Designing a nanobody against a DUF429 protein

A tryptophan on a short helix marks one end of a largely hydrophobic patch on the target, a DUF429 domain-containing protein from Venatoribacter cucullus. The binder is a nanobody of 125 residues. Every structure and outcome here is a computational prediction, and none comes from an assay.

Target sequence: MTAAVVFCHPTWQFECYPHPSLIECFGLPERLLYKKGDVAAKKSGQIQLANLLRQLEHSPRLPFVIGPEWAELLDAERIQGLRGKALKSNEDALDALVCLYIAALYALGSSGRLYGDTEQGYIWVPTGLCC

Starting nanobody: DVQLVESGGGLVQPGGSLRLSCAASGRTSSIFWDGWFRQAPGKEREFVVAINVFGLRHDAVSLEGRFTISRDNAKNTVYLQINSLRPEDTAVYYCASTTKLILGGSSNEEEYNYWGQGTLVTVSS

Predicted structure:
Amino acid sequence: MTAAVVFCHPTWQFECYPHPSLIECFGLPERLLYKKGDVAAKKSGQIQLANLLRQLEHSPRLPFVIGPEWAELLDAERIQGLRGKALKSNEDALDALVCLYIAALYALGSSGRLYGDTEQGYIWVPTGLCC
Amino acid sequence: DVQLVESGGGLVQPGGSLRLSCAASGRTSSIFWDGWFRQAPGKEREFVVAINVFGLRHDAVSLEGRFTISRDNAKNTVYLQINSLRPEDTAVYYCASTTKLILGGSSNEEEYNYWGQGTLVTVSS
Repeated sequence: MTAAVVFCHPTWQFECYPHPSLIECFGLPERLLYKKGDVAAKKSGQIQLANLLRQLEHSPRLPFVIGPEWAELLDAERIQGLRGKALKSNEDALDALVCLYIAALYALGSSGRLYGDTEQGYIWVPTGLCC
Repeated sequence: DVQLVESGGGLVQPGGSLRLSCAASGRTSSIFWDGWFRQAPGKEREFVVAINVFGLRHDAVSLEGRFTISRDNAKNTVYLQINSLRPEDTAVYYCASTTKLILGGSSNEEEYNYWGQGTLVTVSS
């Protein structure tokens, strides 16, 4: 089973593992840590991820336009002020944006590799830079 | 590098139906959203409906579901089915496409990179 787009297709699901895709898309030397660590580390990681997502607006591979209703998710000063459940909610929202972008690349037939098998499921990881 | 050509416009009676086509050529594999807009005489152009590569539709609420978009990927053609036509549907209909992943802006004409020439639909009263 090939990975499927989840967002608005009720019969399709795929699991999103953003870390390998972030490494590939942005040429990162190591995994971006935005889900782990103390509060300060999580905020720093989310701000870094927000910066990477903003770069996608000008991606030659697939420009990503995040409308004004969601722009605050990427605001570094706002992220610095988040705590507790609000910080966790922003983390989940940034995850969803990454997964949306990966799913869009897949749906367009962009270059990538499948990992996994039919019993445990597949993840699709883009190959090559996004920026 | 993407060219869009609408067809299927014409004169129809109230209550009738019409199917518009939008044939795309050029670098069509990069298209993420396809949409339809319309401009009635003396009015600003307005959003009608759009569909993305996931098959997800975004319909203008005020049009009450009378407008249905579909896509034939093999022919690189997008269709607009218009049912229960009313005189106020008289307008030039434009197809438009964008190569951007747009979150929260698929009804915003500013985000569409490519536009057809328009096809006139006249609903006689």

Numbering runs sequentially along each chain and follows no antibody scheme. The target's tryptophan, W70, lies between a strand (F64 to I66) and a helix bearing L97, L100, Y101, A103, A104, A107 and L108. At the start, the binder's F32 (CDR1), V53 and F54 (CDR2) rest on that helix, while its K100, L101 and L103 (CDR3) follow the strand. Each round makes swaps in the running best, and swap positions always refer to the binder.

Round 1. The swap is I to V at position 102, where the CDR3 isoleucine grazes the target's V65. The predicted binding outlook is positive, and the swap is kept. Valine grazes V65 too, and the binder's F32 loses the target's L108, so the contacts do not explain the gain.

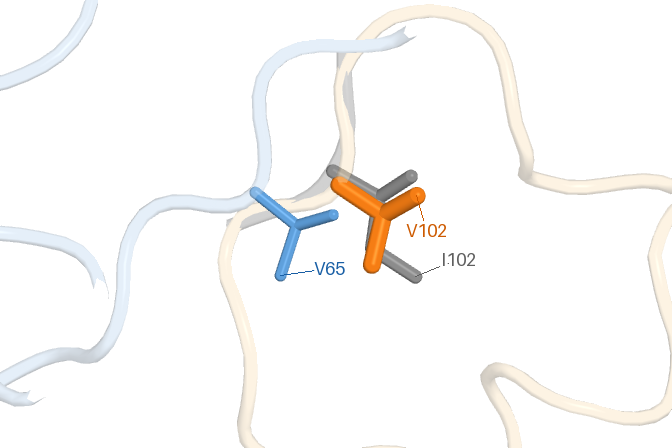
I to V at position 102 beside target V65, with the old side chain gray, the new one orange and target residues blue. In every panel, a dashed line is a polar contact in that particular model; some don't hold up in repeat predictions, and the text doesn't count them.

Round 2. The swaps are S to D at position 29, V to I at 102, L to F at 103 and E to Y at 111. S29 brushes the target's L108, and V102 and E111 its V65. L103 rests on the target's W70 and L100, with backbone hydrogen bonds to V65 and G67. The predicted effect on binding is negative. Phenylalanine keeps those bonds and spreads to the target's A3, V5, F64 and L97, while tyrosine settles on V65. More contact need not mean a better fit, though no one swap can be blamed.

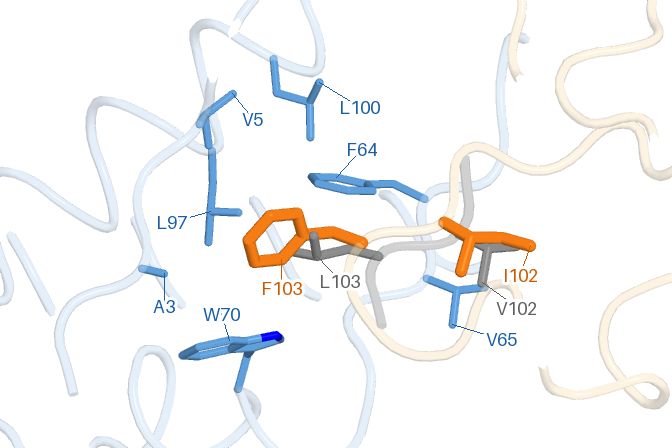
L to F at position 103 and V to I at 102, with target F64, V65, W70, L97 and L100.

Round 3. The swaps are F to D at position 32, L to T at 101 and L to H at 103. F32 lies on the target's A104, and L103 on its W70 and L100. L101 sits among the target's L62, F64, L100, Y101 and A104, its backbone bonded to P63 and V65. Once these swaps are made, the predicted interaction is severely undermined, and no reliable binding position emerges. All three put polar groups against a greasy surface, where shedding water probably costs more than it returns.

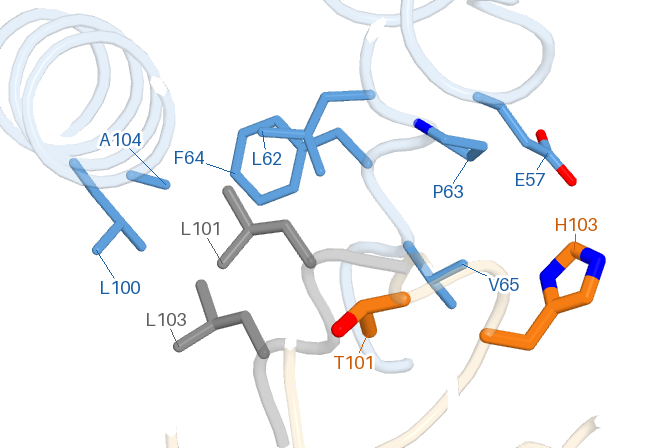
L to T at position 101 and L to H at 103, overlaid on the earlier pose near target L62, F64, V65 and L100.

Round 4. The swaps are S to N at position 29, F to L at 54, V to L at 102 and L to V at 103. F54 covers the target's L100, A103, A104 and A107, and the others sit as in round 2. This binder is predicted to fall far short of the running best. It shifts on the target: L54 moves to the target's F7, the binder's F32 and V53 leave the helix, and V103 lacks the backbone bond to G67. Hydrophobic character alone seems insufficient to hold the pose.

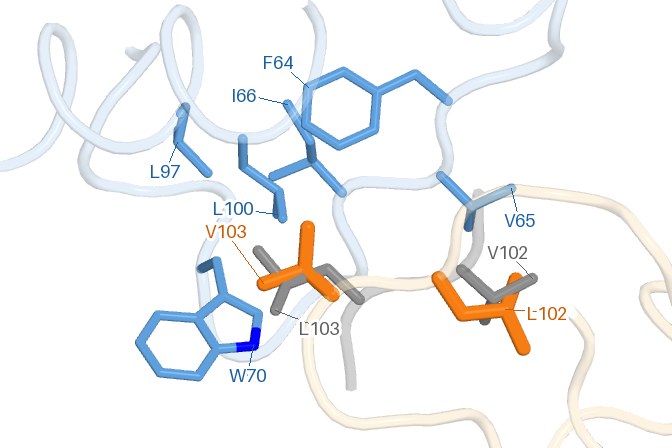
L to V at position 103 and V to L at 102, with target F64, V65, I66 and W70.

Round 5. The swap is G to P at position 105, a CDR3 glycine with no lasting target contact. The predicted outlook is strongly negative, and the binder's placement becomes uncertain. Proline restricts the backbone, which may disturb the loop in this particular sequence.

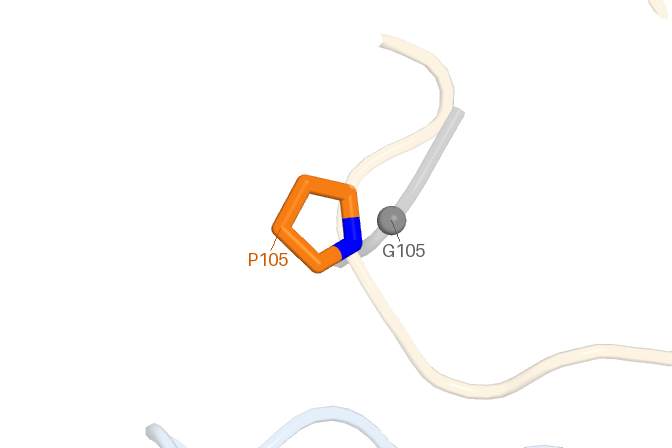
G to P at position 105, overlaid on the earlier pose, with no target residue close enough to draw.

Round 6. The swap is S to D at position 30, where the CDR1 serine skims the target's L108. The computed effect on binding is negative. Aspartate skims L108 as well, so the contacts offer no explanation, though a charge may sit poorly near a leucine.

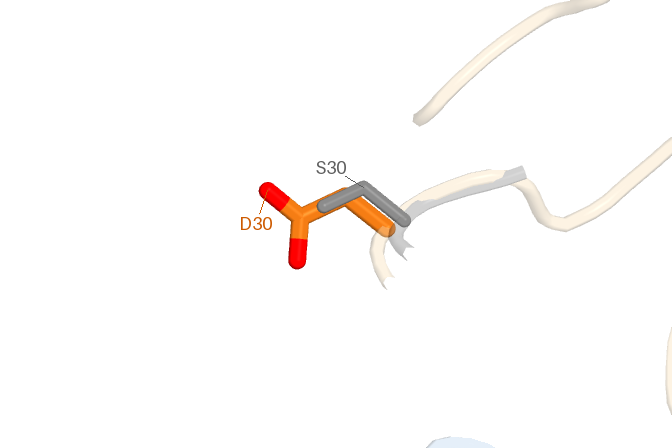
S to D at position 30, with no target residue close enough to draw.

Round 7. The swaps are F to V at position 32, T to H at 99 and N to D at 113. F32 rests on the target's A104, T99 grazes its L62 and P63, and N113 is clear of it. With these made, the modelled interaction is strengthened, and all three carry forward. V32 lies on the target's L108, while the other contacts are unchanged. A smaller hydrophobic residue may suit this end of the helix, but the credit is shared.

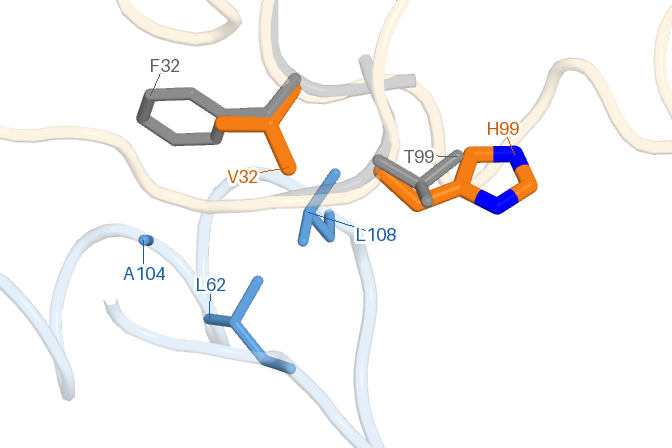
F to V at position 32 and T to H at 99, with target L62, A104 and L108.

Round 8. The swaps are R to T at position 57, K to R at 100 and E to Y at 111. R57 makes no steady contact, K100 lies against the target's P63 and V65, and E111 brushes V65. This binder is predicted to roughly match the running best, which stays. Arginine keeps lysine's contacts, probably because both have long aliphatic stems, and tyrosine leans more fully on V65.

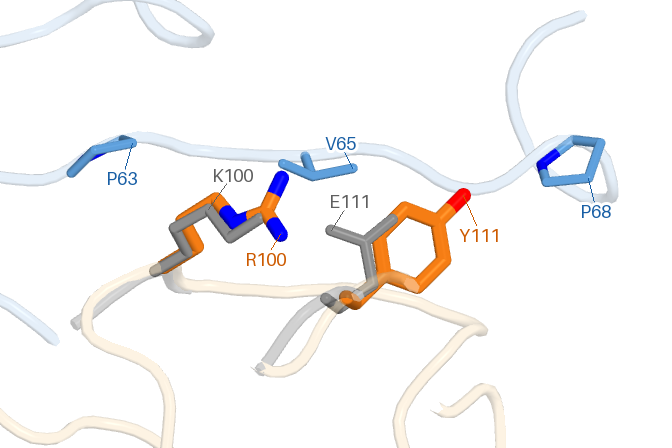
K to R at position 100 and E to Y at 111, with target P63, V65 and P68.

Round 9. The swaps are K to R at position 100, G to P at 105 and E to Y at 111. Again K100 meets the target's P63 and V65, E111 brushes V65, and G105 is free. The predicted outlook is positive, and all three are kept. Proline rests on the target's E69, tyrosine skims V65, G67 and P68, and the binder's H99 settles on P63. Relative to round 8, this design adds the proline and retains R57. Since proline alone fared so badly in round 5, its effect seems to depend on the surrounding sequence.

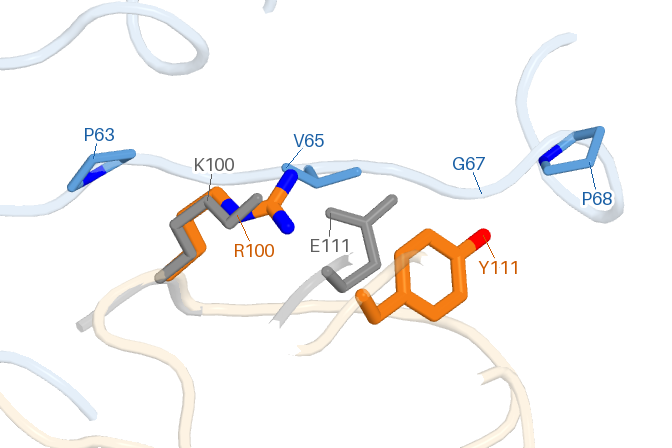
K to R at position 100 and E to Y at 111, with target P63, V65, G67 and P68.

Round 10. The swap is F to L at position 54, where the ring spans the target's L100, A103, A104 and A107. The predicted effect on binding is negative. Leucine holds only the target's A103 and A104, and the binder's L103 loses I66. Alanines leave a shallow surface on a helix, which a broad ring probably covers better.

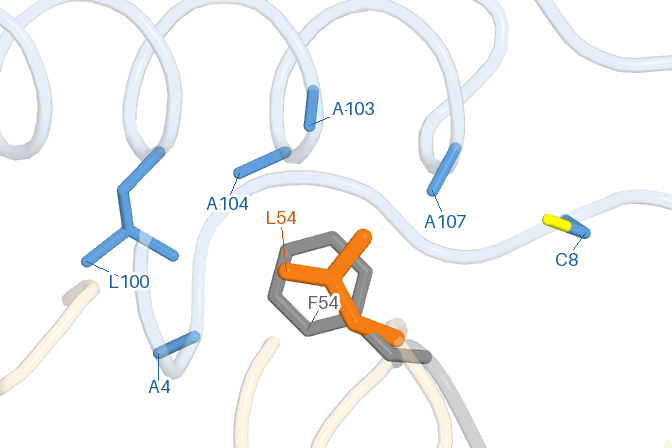
F to L at position 54, with target L100, A103, A104 and A107.

Round 11. The swaps are W to T at position 33, N to D at 52, L to A at 103 and S to L at 106. Only L103 has steady contacts, resting on the target's I66 and W70 and bonding to the backbone of V65 and G67. After these swaps, the predicted interaction is strengthened, and all four are kept. Alanine retains the bonds and fits against F64 and W70, while the binder's V53 trades the target's A107 for A104. Position 103 apparently needs little bulk, although the other swaps could contribute by shaping the loops.

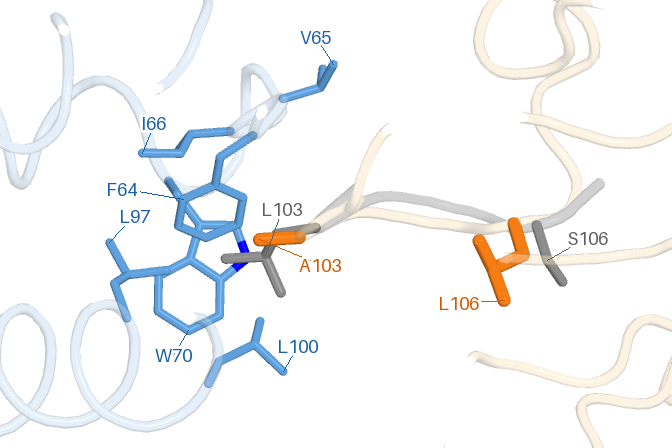
L to A at position 103 and S to L at 106, with target F64, V65, I66 and W70.

Round 12. The swaps are V to F at position 53, A to L at 103, P to K at 105 and Y to V at 111. V53 lies on the target's A104 and L108, A103 on its F64 and W70, and Y111 on V65, while P105 grazes E69. This binder is expected to underperform the running best. F53 adds the target's L62, L103 adds its L97 and L100, and K105 makes a backbone hydrogen bond to E69. However, V111 only brushes V65, F54 loses the target's A107 and H99 loses P63. Those losses may outweigh the additions.

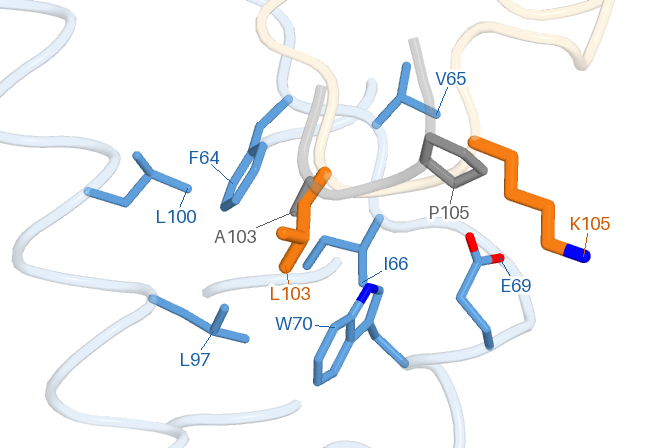
A to L at position 103 and P to K at 105, with target F64, E69, W70, L97 and L100.

Round 13. The swaps are F to L at position 54, L to H at 101 and Y to R at 111. F54 covers the target's helix, L101 fills the hollow between helix and strand, and Y111 rests on V65. The predicted outlook is strongly negative, with no dependable pose. Leucine at 54 was already costly alone, and a polar histidine in the hydrophobic hollow plausibly adds to the damage.

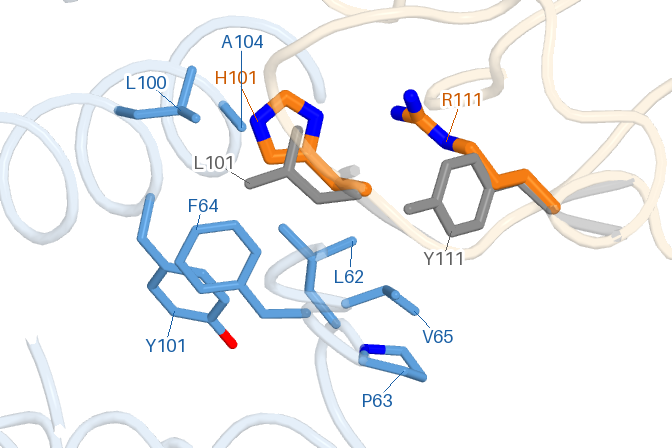
L to H at position 101 and Y to R at 111, overlaid on the earlier pose near target L62, F64, V65 and Y101.

Round 14. The swaps are F to Y at position 54, L to F at 101 and A to L at 103. The old residues occupy the target's helix face, the hollow and the spot beside W70, respectively. The predicted effect on binding is about neutral, and the running best stays. Y54 loses the target's A107 but reaches its W12 and hydrogen-bonds to H9 and the L100 backbone. F101 reproduces the leucine's contacts, and L103 keeps its backbone bonds. These substitutions seem tolerable together, perhaps because each keeps a hydrophobic surface.

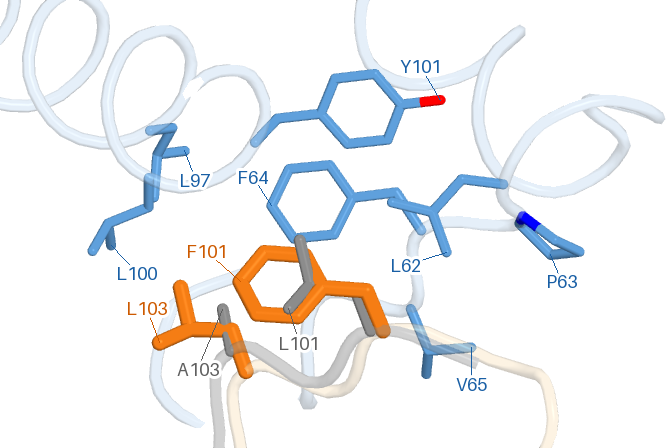
L to F at position 101 and A to L at 103, with target L62, F64, V65, L100 and Y101.

Round 15. The swap is V to I at position 102, where valine skims the target's F64 and V65. With it made, the modelled interaction is essentially preserved, and valine stays. Isoleucine presses on V65, and the binder's F54 gains contacts with the target's H9 and W12, to no clear benefit. Valine's advantage in round 1 thus appears to depend on context.

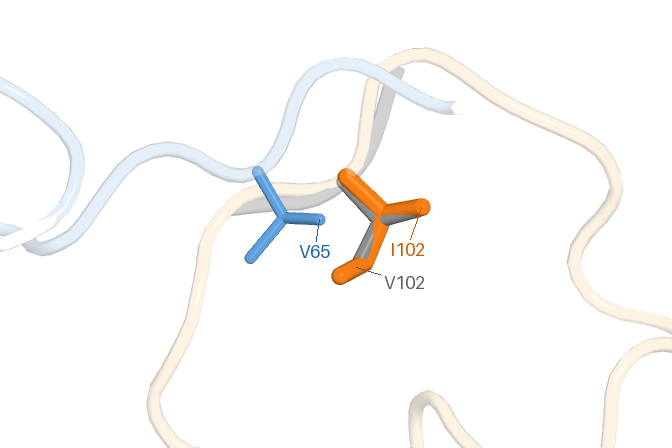
V to I at position 102, beside target V65.

Round 16. The swaps are V to W at position 53, L to F at 56 and L to F at 101. V53 sits on the target's A104 and L108, L56 has no steady contact, and L101 fills the hollow. This binder is predicted to do far worse than the running best. W53 trades A104 for the target's L62, F56 grazes its H9, and the binder's H99 loses P63. F101 keeps the leucine's contacts and was tolerated in round 14, so suspicion falls on the bulky tryptophan, or on crowding among the new rings.

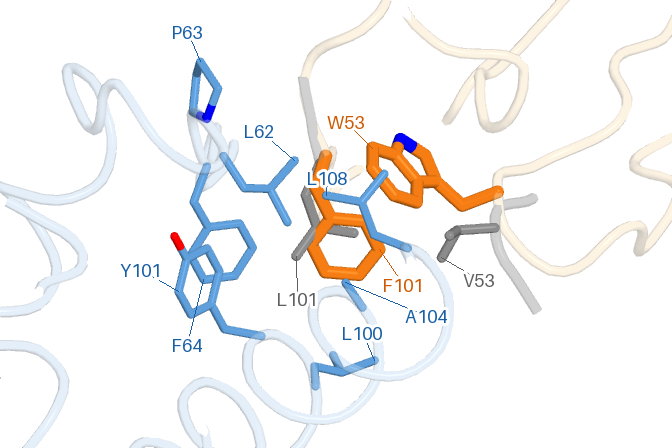
L to F at position 101 and V to W at 53, with target L62, F64, A104 and L108.

Round 17. The swaps are V to T at position 53, L to G at 101 and G to A at 104. V53 and L101 sit as before, and G104 skims the target's E69 and W70. The predicted outlook is strongly negative, and the binder finds no trustworthy placement. Glycine would leave the hollow empty and loosen the backbone that pairs with the strand, a likely cause, though the other swaps may share it.

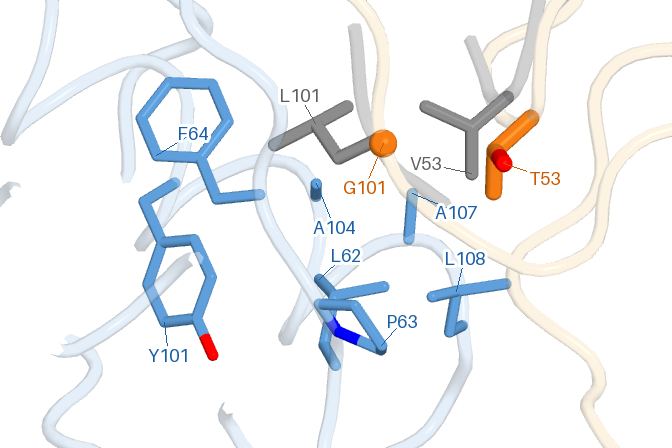
L to G at position 101 and V to T at 53, overlaid on the earlier pose near target L62, F64, Y101 and A104.

The best design overall comes from round 11 and carries the swaps of rounds 1, 7, 9 and 11. It is predicted to bind far better than the start, with a confidently modelled interface.

Final nanobody: DVQLVESGGGLVQPGGSLRLSCAASGRTSSIVTDGWFRQAPGKEREFVVAIDVFGLRHDAVSLEGRFTISRDNAKNTVYLQINSLRPEDTAVYYCASTHRLVAGPLSNEEYYDYWGQGTLVTVSS

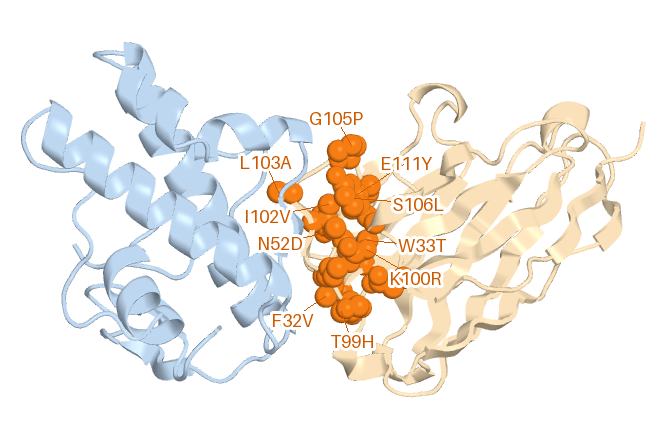
The whole final complex, with the target pale blue, the binder pale orange and side chains that differ from the start as orange spheres.

The predictions favor a CDR3 that pairs its backbone with the target's P63, V65 and G67 through binder positions 101 and 103. Position 101 wants a sizeable hydrophobic side chain for the hollow formed by the target's L62, F64, L100, Y101 and A104. Leucine serves, and phenylalanine can be tolerated. At 103, alanine is enough beside the target's W70, and leucine can also fit. On the target's helix, the predictions favor an aromatic ring at binder position 54 and a compact valine at 53. The binder's H99, R100 and Y111 cover the target's P63 and V65, though their individual contributions are unresolved.

The predictions disfavor leucine at binder position 54 and aspartate at 30. On the evidence of combined swaps only, they also disfavor polar residues at 101 and 103, glycine at 101 and large rings at 53. Proline at 105 is favored only in the right surroundings, and extra contacts alone are no reason to expect tighter binding.